Designing a minibinder against a Macrococcus DUF2316 protein

This site on the DUF2316 domain-containing protein from Macrococcus poses a mixed chemical problem. Aromatic and aliphatic side chains lie beside charged groups and exposed backbone, so a binder must cover greasy surface without stranding polar atoms away from water. Here a 94-residue helical minibinder is varied step by step, and each variant is compared with the incumbent, the best design so far. All structures and binding outcomes are computational estimates, and none has been measured.

Target sequence: MSLSVEERKVTSTELYAHLNDATLSIATIAEHFNLTSQDITAILNIDNSQMSTILPTNEFIHLVWDVRDFINDELRTHGITPKEYSYLKGMKTDYWFLR

Starting binder sequence: SEEEELRRLFREALRLMREYARAIREGRADPRYERRFEEILAQAPRLQELFQILAFLGMPGILEEIFRELGATEEEARLFRRVMRLIMEYKVRR

The predicted pose of the binder on its target:
């Protein structure tokens, strides 16, 4: 079940919508992960080629999940329940090959 | 060789995925399936990396290259995609 170009666009849109609802800045996320704002933008766009340094694909996948979780956690601190993602469903630990 | 071992482990994992998918459909899913997967993937870090790519961010051309590296037939590649989707849908819905 690899994400197609269109599925990545949908996921990116969902991530940005949650980011806006959490009133999070990209800079805040970048600081938390010790990454640049360019790197966070690449992650939100789900496009490893936009990273300041291209990562091994599996490492980039983990970052996408981790940033998703960070945004979701911030939504929860505002009393907002995150809407379920169309393709990044559940938790990273639900997938045996991501552990 | 490393290549032969990777291909052997891939087929073992694929066989196990097929069993897991069947167990899910029959209401007999068991946590031991995932532990057995972890044991297989622990023997081949490369296989684990390829599974992550196949599951989430593989592009069509990259998927073909990965299945070629794994020695997968067209039938095995179709089987992998079908059973992976079924298992992932089971995991996120439960």
């Amino acid at each position: 079940m690899s994400l197609s170009v269109e599925e990545r666009k949908v996921t990116s849109t969902e991530l940005y919508a949650h980011l806006n609802d959490a009133t999070l800045s990209i800079a805040t996320i970048a600081e938390h992960f010790n990454l640049t704002s360019q790197d966070i933008t690449a992650i939100l766009n789900i496009d490893n080629s936009q990273m300041s340094t291209i990562l091994p694909t599996n490492e980039f996948i983990h970052l996408v999940w981790d940033v998703r979780d960070f945004i979701n956690d911030e939504l929860r601190t505002h009393g907002i329940t995150p809407k379920e993602y169309s393709y990044l469903k559940g938790m990273k630990t639900d997938y045996w090959f991501l552990r | 060789s490393e290549e032969e071992e990777l291909r052997r482990l891939f087929r073992e994992a694929l066989r196990l995925m097929r069993e897991y998918a069947r167990a899910i459909r029959e209401g007999r899913a068991d946590p031991r399936y995932e532990r057995r997967f972890e044991e297989i993937l622990a023997q081949a870090p490369r296989l684990q990396e390829l599974f992550q790519i196949l599951a989430f961010l593989g592009m069509p051309g990259i998927l073909e290259e990965i299945f070629r590296e794994l020695g997968a037939t067209e039938e095995e590649a179709r089987l992998f995609r079908r059973v992976m989707r079924l298992i992932m849908e089971y995991k996120v819905r439960r």

Q: Step 1 changes glycine 58 to alanine. This binder loop residue hydrogen bonds through its backbone to target Ser2. What does a methyl group do here?

A: Computed binding stays about level, and the start remains the incumbent. Ala58 keeps the same bond, which presumably needs no particular side chain.

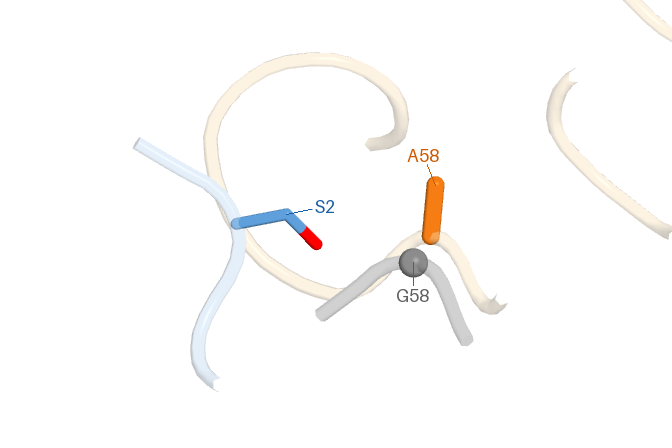
Glycine 58 to alanine near target Ser2, with the old residue in gray, the new in orange and the target in blue. These views use one predicted model apiece and draw its polar contacts as dashes; the text follows the consensus of the predictions, so the two can differ.

Q: Step 2 changes leucine 41 to isoleucine in binder helix 2 and phenylalanine 51 to valine in helix 3. Both original residues rest against target Phe97. How does the pair fare?

A: It ranks far worse and is dropped. No reliable complex is predicted. Beta-branched side chains may fit these helices poorly or cover Phe97 less well, but neither mutation can be blamed alone.

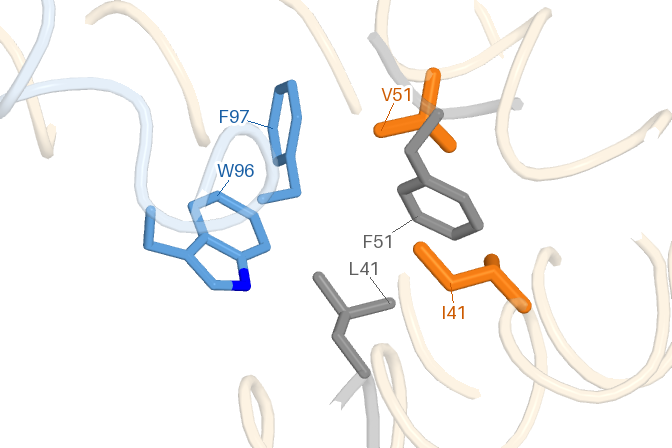
Leucine 41 to isoleucine and phenylalanine 51 to valine, with target Trp96 and Phe97.

Q: In binder helix 5, Val92 touches target Lys89 and Tyr95. What follows when step 3 changes valine 92 to alanine?

A: Computed binding goes down, so valine stays. The variant's placement is uncertain, but alanine is plausibly too short to reach the same surface.

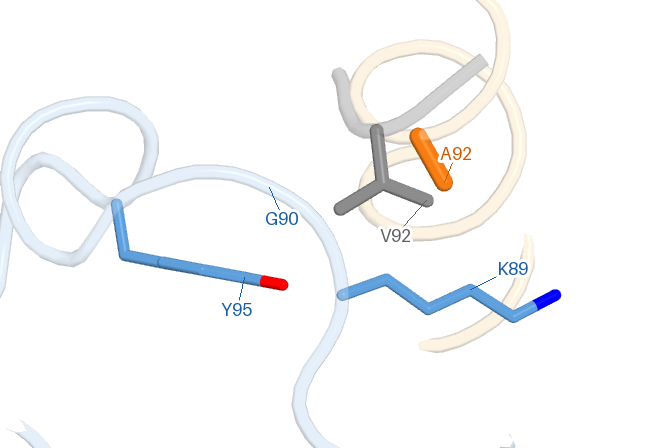
Valine 92 to alanine, laid onto the incumbent's pose beside target Lys89, Gly90 and Tyr95.

Q: Step 4 changes glutamate 49 to serine in helix 3, where the glutamate lies against target Asn58. What is the effect?

A: The mutation is predicted to impair binding and is discarded. There is no dependable model to inspect, though serine's shorter reach and lower helix propensity could both contribute.

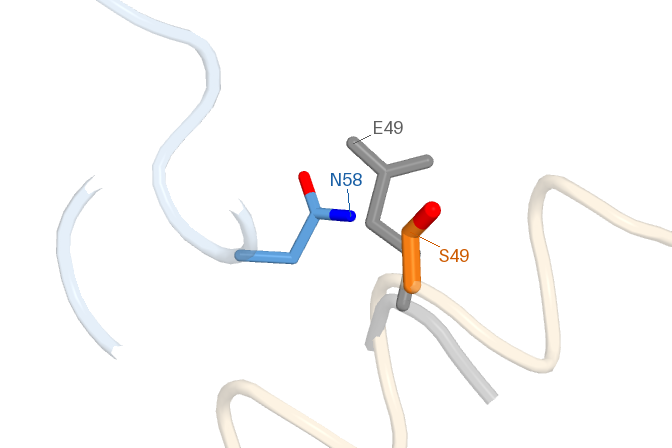
Glutamate 49 to serine beside target Asn58.

Q: Step 5 combines isoleucine 87 to valine with valine 92 to alanine in helix 5. Ile87 contacts target Trp96, while Val92 meets target Lys89 and Tyr95. Where does this variant rank?

A: It ranks worse and is set aside, with no trustworthy binding geometry. Ala92 alone gives a similar setback, so the effect of Val87 is unclear.

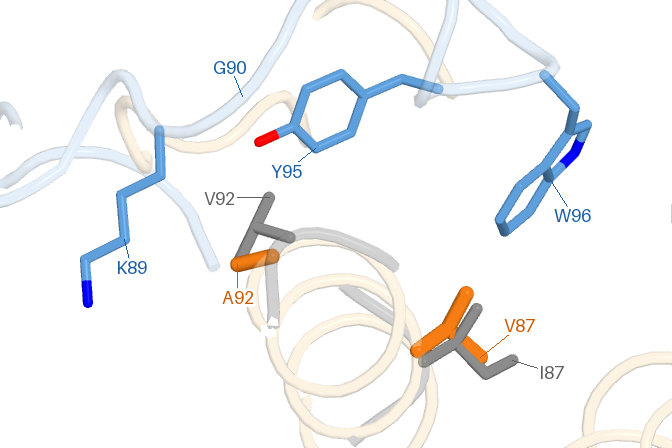
Isoleucine 87 to valine and valine 92 to alanine, laid onto the incumbent's pose near target Lys89, Tyr95 and Trp96.

Q: Binder Ile53, in helix 3, sits against target Thr57. What comes of step 6, isoleucine 53 to methionine?

A: The variant is predicted to bind more weakly, and isoleucine is retained. The complex cannot be modelled with confidence, but a flexible chain may fit here less snugly than a compact, branched one.

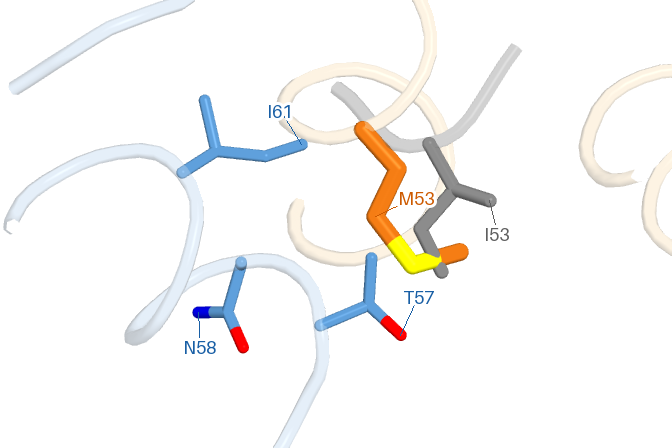
Isoleucine 53 to methionine, with target Thr57, Asn58 and Ile61.

Q: Step 7 changes glutamate 34 to leucine in helix 2. The glutamate touches target Trp96 and forms a salt bridge with target Arg99. How does computed binding respond?

A: It goes down sharply, and the incumbent stands. The new contacts are uncertain, but leucine cannot form a salt bridge, which is a likely cause.

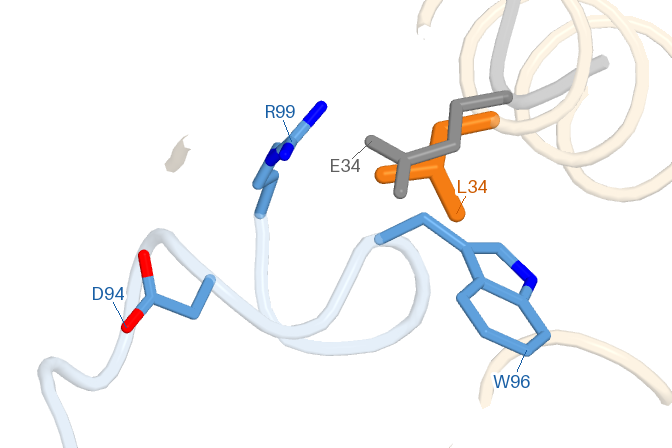
Glutamate 34 to leucine, laid onto the incumbent's pose near target Asp94, Trp96 and Arg99.

Q: Also in helix 2, binder Phe37 leans on target Trp96. What happens in step 8, phenylalanine 37 to leucine?

A: Computed binding goes up, and this variant becomes the incumbent. Leu37 still meets Trp96, binder Met17 now joins it, and binder Lys91 no longer sits near the like charge of target Arg99. The smaller side chain may let the helices settle better around the indole ring.

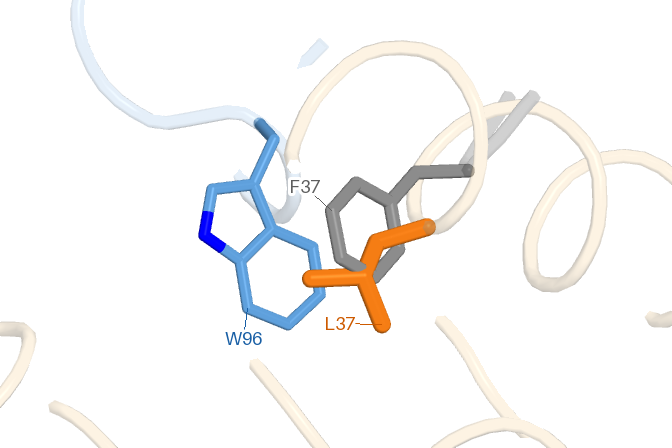
Phenylalanine 37 to leucine beside target Trp96.

Q: Step 9 changes glutamine 52 to phenylalanine in helix 3. The glutamine fits among target Asn58, Phe97 and Leu98 and hydrogen bonds to the Phe97 backbone. What is the result?

A: The design ranks far worse and is rejected. No convincing complex emerges. Phenylalanine cannot supply the hydrogen bond, and its ring may also crowd the site.

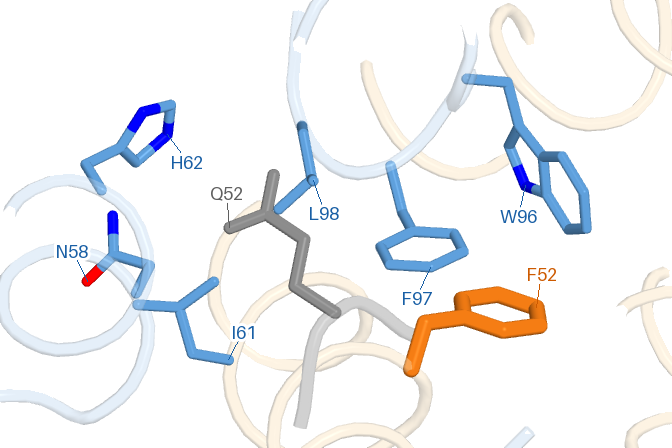
Glutamine 52 to phenylalanine among target Asn58, His62, Phe97 and Leu98.

Q: Step 10 pairs glutamine 52 to aspartate with leucine 57 to glutamate. Gln52 has the contacts just described, and Leu57, in the same helix, touches target Arg8, Phe60 and Ile61. How do the acids fare?

A: They are predicted to impair binding severely, and neither is kept. The bound arrangement is unresolved. Burying carboxylates against largely nonpolar surface is probably costly, though their separate effects are unknown.

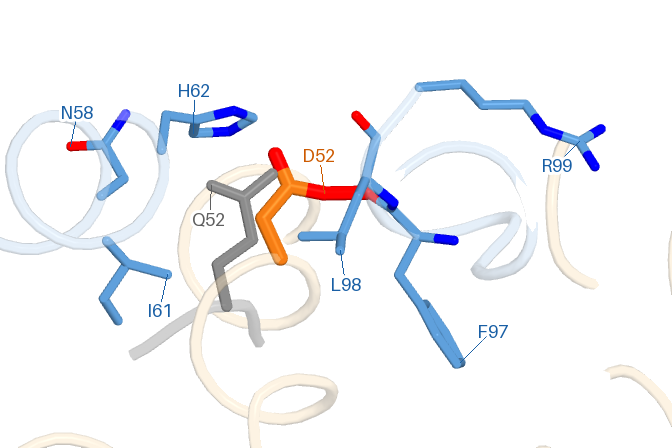
Glutamine 52 to aspartate near target Asn58, His62, Phe97 and Leu98.

Q: Step 11 changes phenylalanine 51 to leucine and glycine 58 to aspartate. In the incumbent, Phe51 contacts target Trp96 and Gly58 only grazes target Ser2. Where does this pair rank?

A: It ranks about the same, leaving the incumbent in place. Leu51 just brushes target Phe97, while Asp58 touches Ser2 and makes a backbone hydrogen bond to target Arg8. Binder Leu57 and Met84 lose contact with target Phe60 and Trp96 respectively, and binder Lys91 again approaches target Arg99. Gains and losses may cancel.

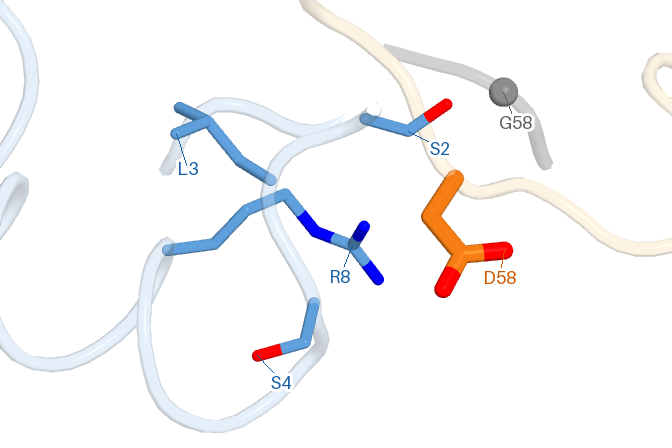
Glycine 58 to aspartate, with target Ser2, Leu3, Ser4 and Arg8.

Q: Binder Arg81, in helix 5, lies against target Met1. What does step 12, arginine 81 to glutamine, do?

A: Computed binding is essentially unchanged, so arginine stays. Gln81 also touches Met1, and binder Ile53 picks up target Asn58. The positive charge seems unimportant to this contact.

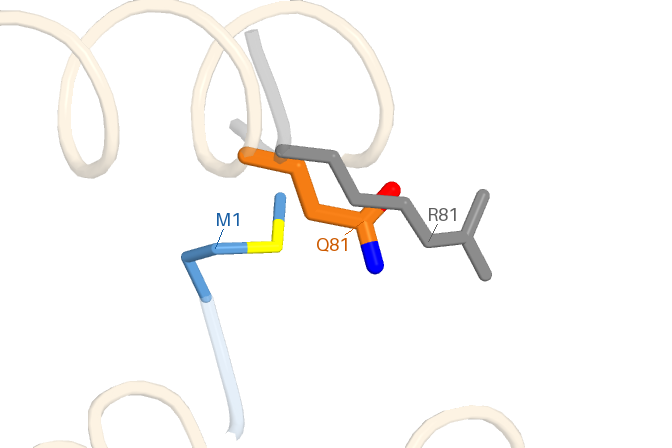
Arginine 81 to glutamine beside target Met1.

Q: Step 13 changes lysine 91 to glutamine in helix 5, where the lysine hydrogen bonds to the backbone of target Asp94. What follows?

A: The variant is predicted to bind much more tightly and takes over as incumbent. Gln91 bonds to the backbones of target Asp94 and Trp96 and nestles against both residues and Tyr95. Binder Leu57 and Gly58 also gain backbone hydrogen bonds to target Arg8. A neutral amide can both donate and accept, which probably suits exposed backbone near the target's positive Arg99.

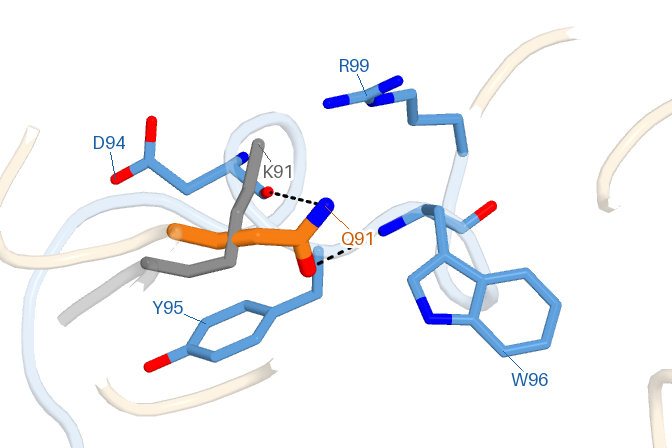
Lysine 91 to glutamine, with the old binder laid onto the new pose near target Asp94, Tyr95, Trp96 and Arg99.

Q: Binder Phe56, in helix 3, contacts target Ile61, Trp65, Leu88, Tyr95, Phe97 and Leu98, and its backbone bonds to that of target Leu3. How does step 14, phenylalanine 56 to leucine, turn out?

A: Computed binding goes down steeply, and phenylalanine is kept. Leu56 preserves the backbone bond but no longer reaches Trp65, Leu88 or Tyr95, and binder Glu49, Gln52 and Leu54 lose interactions too. Leucine apparently leaves this pocket underfilled.

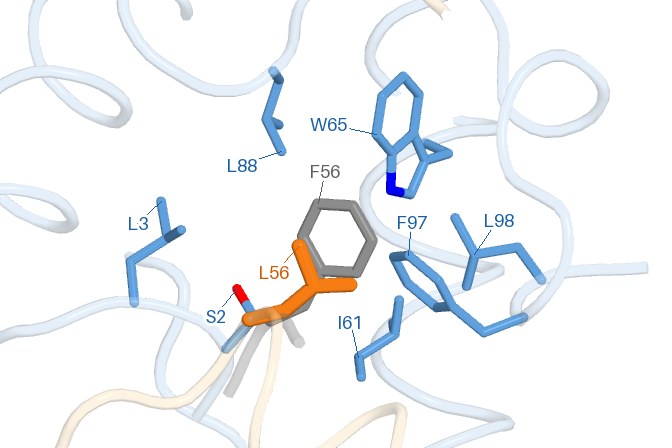
Phenylalanine 56 to leucine among target Leu3, Ile61, Trp65, Leu88, Phe97 and Leu98.

Q: Step 15 changes leucine 41 to glutamate in helix 2 and leucine 63 to glutamate in helix 4. Leu41 rests on target Trp96 and Phe97, while Leu63 hardly reaches target Ser2. What is the effect?

A: The pair is predicted to improve binding, and both mutations enter the incumbent. Glu41 hydrogen bonds to Trp96 and Glu63 to Ser2. Binder Gln48 and Phe51 gain packing against Phe97, as does binder Ile87 against Trp96. These positions may be exposed enough to accommodate a charge while finding polar partners, but the credit cannot be divided between them.

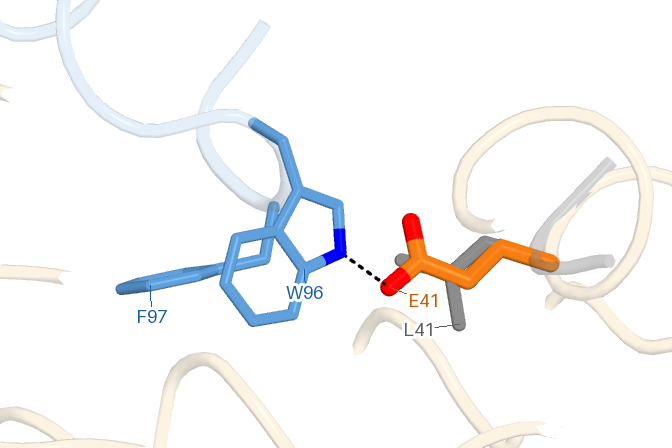
Leucine 41 to glutamate beside target Trp96 and Phe97.

Q: In helix 5, binder Met88 lies across target Tyr95 and Phe97. What comes of step 16, methionine 88 to histidine?

A: It ranks far worse, so methionine remains. His88 touches target Met1 and hydrogen bonds to Tyr95, but leaves Phe97. Among other shifts, binder Phe51 loses target Trp96, and binder Gln91 trades its bond to the Trp96 backbone for one to Asp94. A rigid polar ring seems a poor substitute for pliable nonpolar packing, even with an added hydrogen bond.

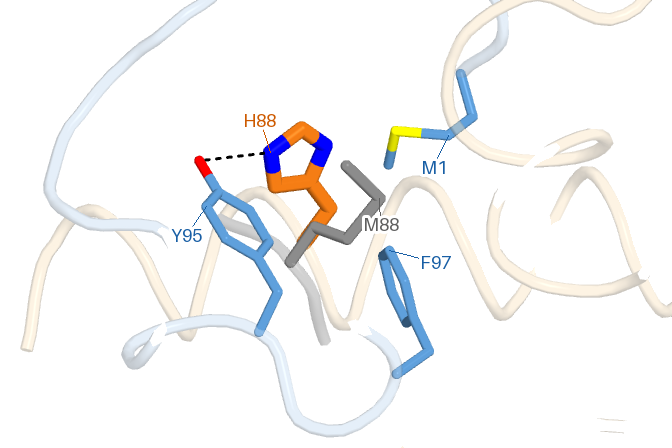
Methionine 88 to histidine, with target Met1, Tyr95 and Phe97.

Q: Step 17 changes leucine 37 to phenylalanine and glutamine 48 to glutamate. Leu37 contacts target Trp96, while Gln48, in helix 3, touches target Phe97 and bonds to its backbone. How does this variant fare?

A: It is predicted to bind much more weakly and is not adopted. Both positions keep their packing partners, but the bond to Phe97 disappears, probably because a carboxylate cannot donate to a backbone carbonyl. Binder Glu34 also loses Trp96, and binder Leu54 its backbone bond to target Ser2. Since Phe37 undoes an earlier gain, Glu48 cannot take all the blame.

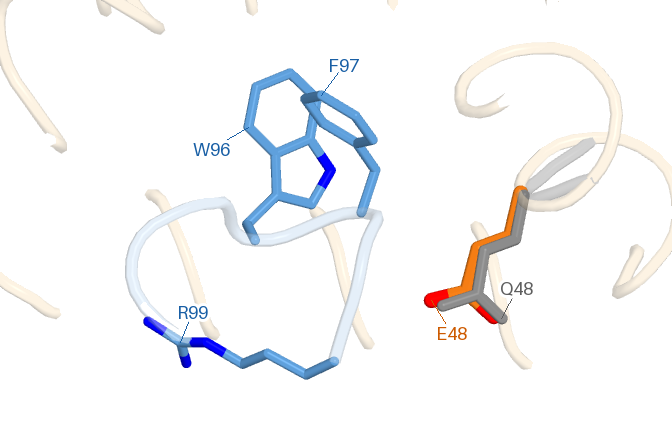
Glutamine 48 to glutamate near target Trp96, Phe97 and Arg99.

The best design overall is the incumbent from step 15, which ranks far better than the start and has a confidently predicted interface. It carries phenylalanine 37 to leucine, leucine 41 to glutamate, leucine 63 to glutamate and lysine 91 to glutamine.

Final binder sequence: SEEEELRRLFREALRLMREYARAIREGRADPRYERRLEEIEAQAPRLQELFQILAFLGMPGIEEEIFRELGATEEEARLFRRVMRLIMEYQVRR

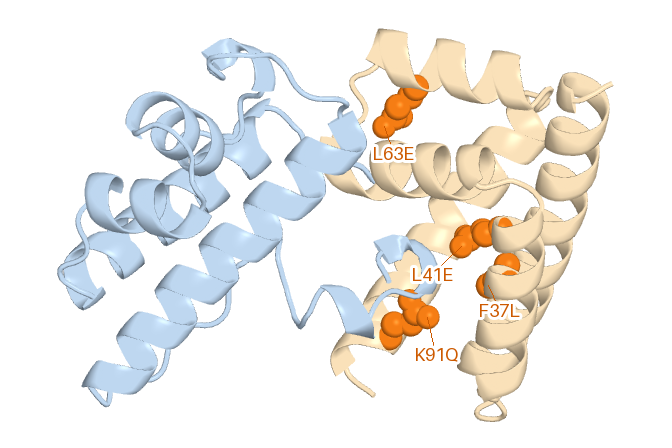
The whole final complex, with the target pale blue, the binder pale orange and side chains that differ from the start as orange spheres.

The predictions favor a binder that surrounds the target's Tyr95, Trp96 and Phe97 with well-fitted nonpolar side chains. That means a large aromatic at binder position 56, flexible methionine at 88, and leucine rather than phenylalanine at 37, supported by branched residues at 53 and 92. Around this core they favor glutamines at 48, 52 and 91 to bond with target backbone, and glutamate at 34 to pair with target Arg99. Glutamate is also preferred to serine at 49, and glutamates at 41 and 63 are favored as a pair.

They disfavor shrinking binder residues 56 or 92, placing a polar ring at 88, removing the acid at 34 or replacing the amide at 52. On the less direct evidence of paired mutations, acids at 48 and 57 and the combination of Ile41 with Val51 are also best avoided.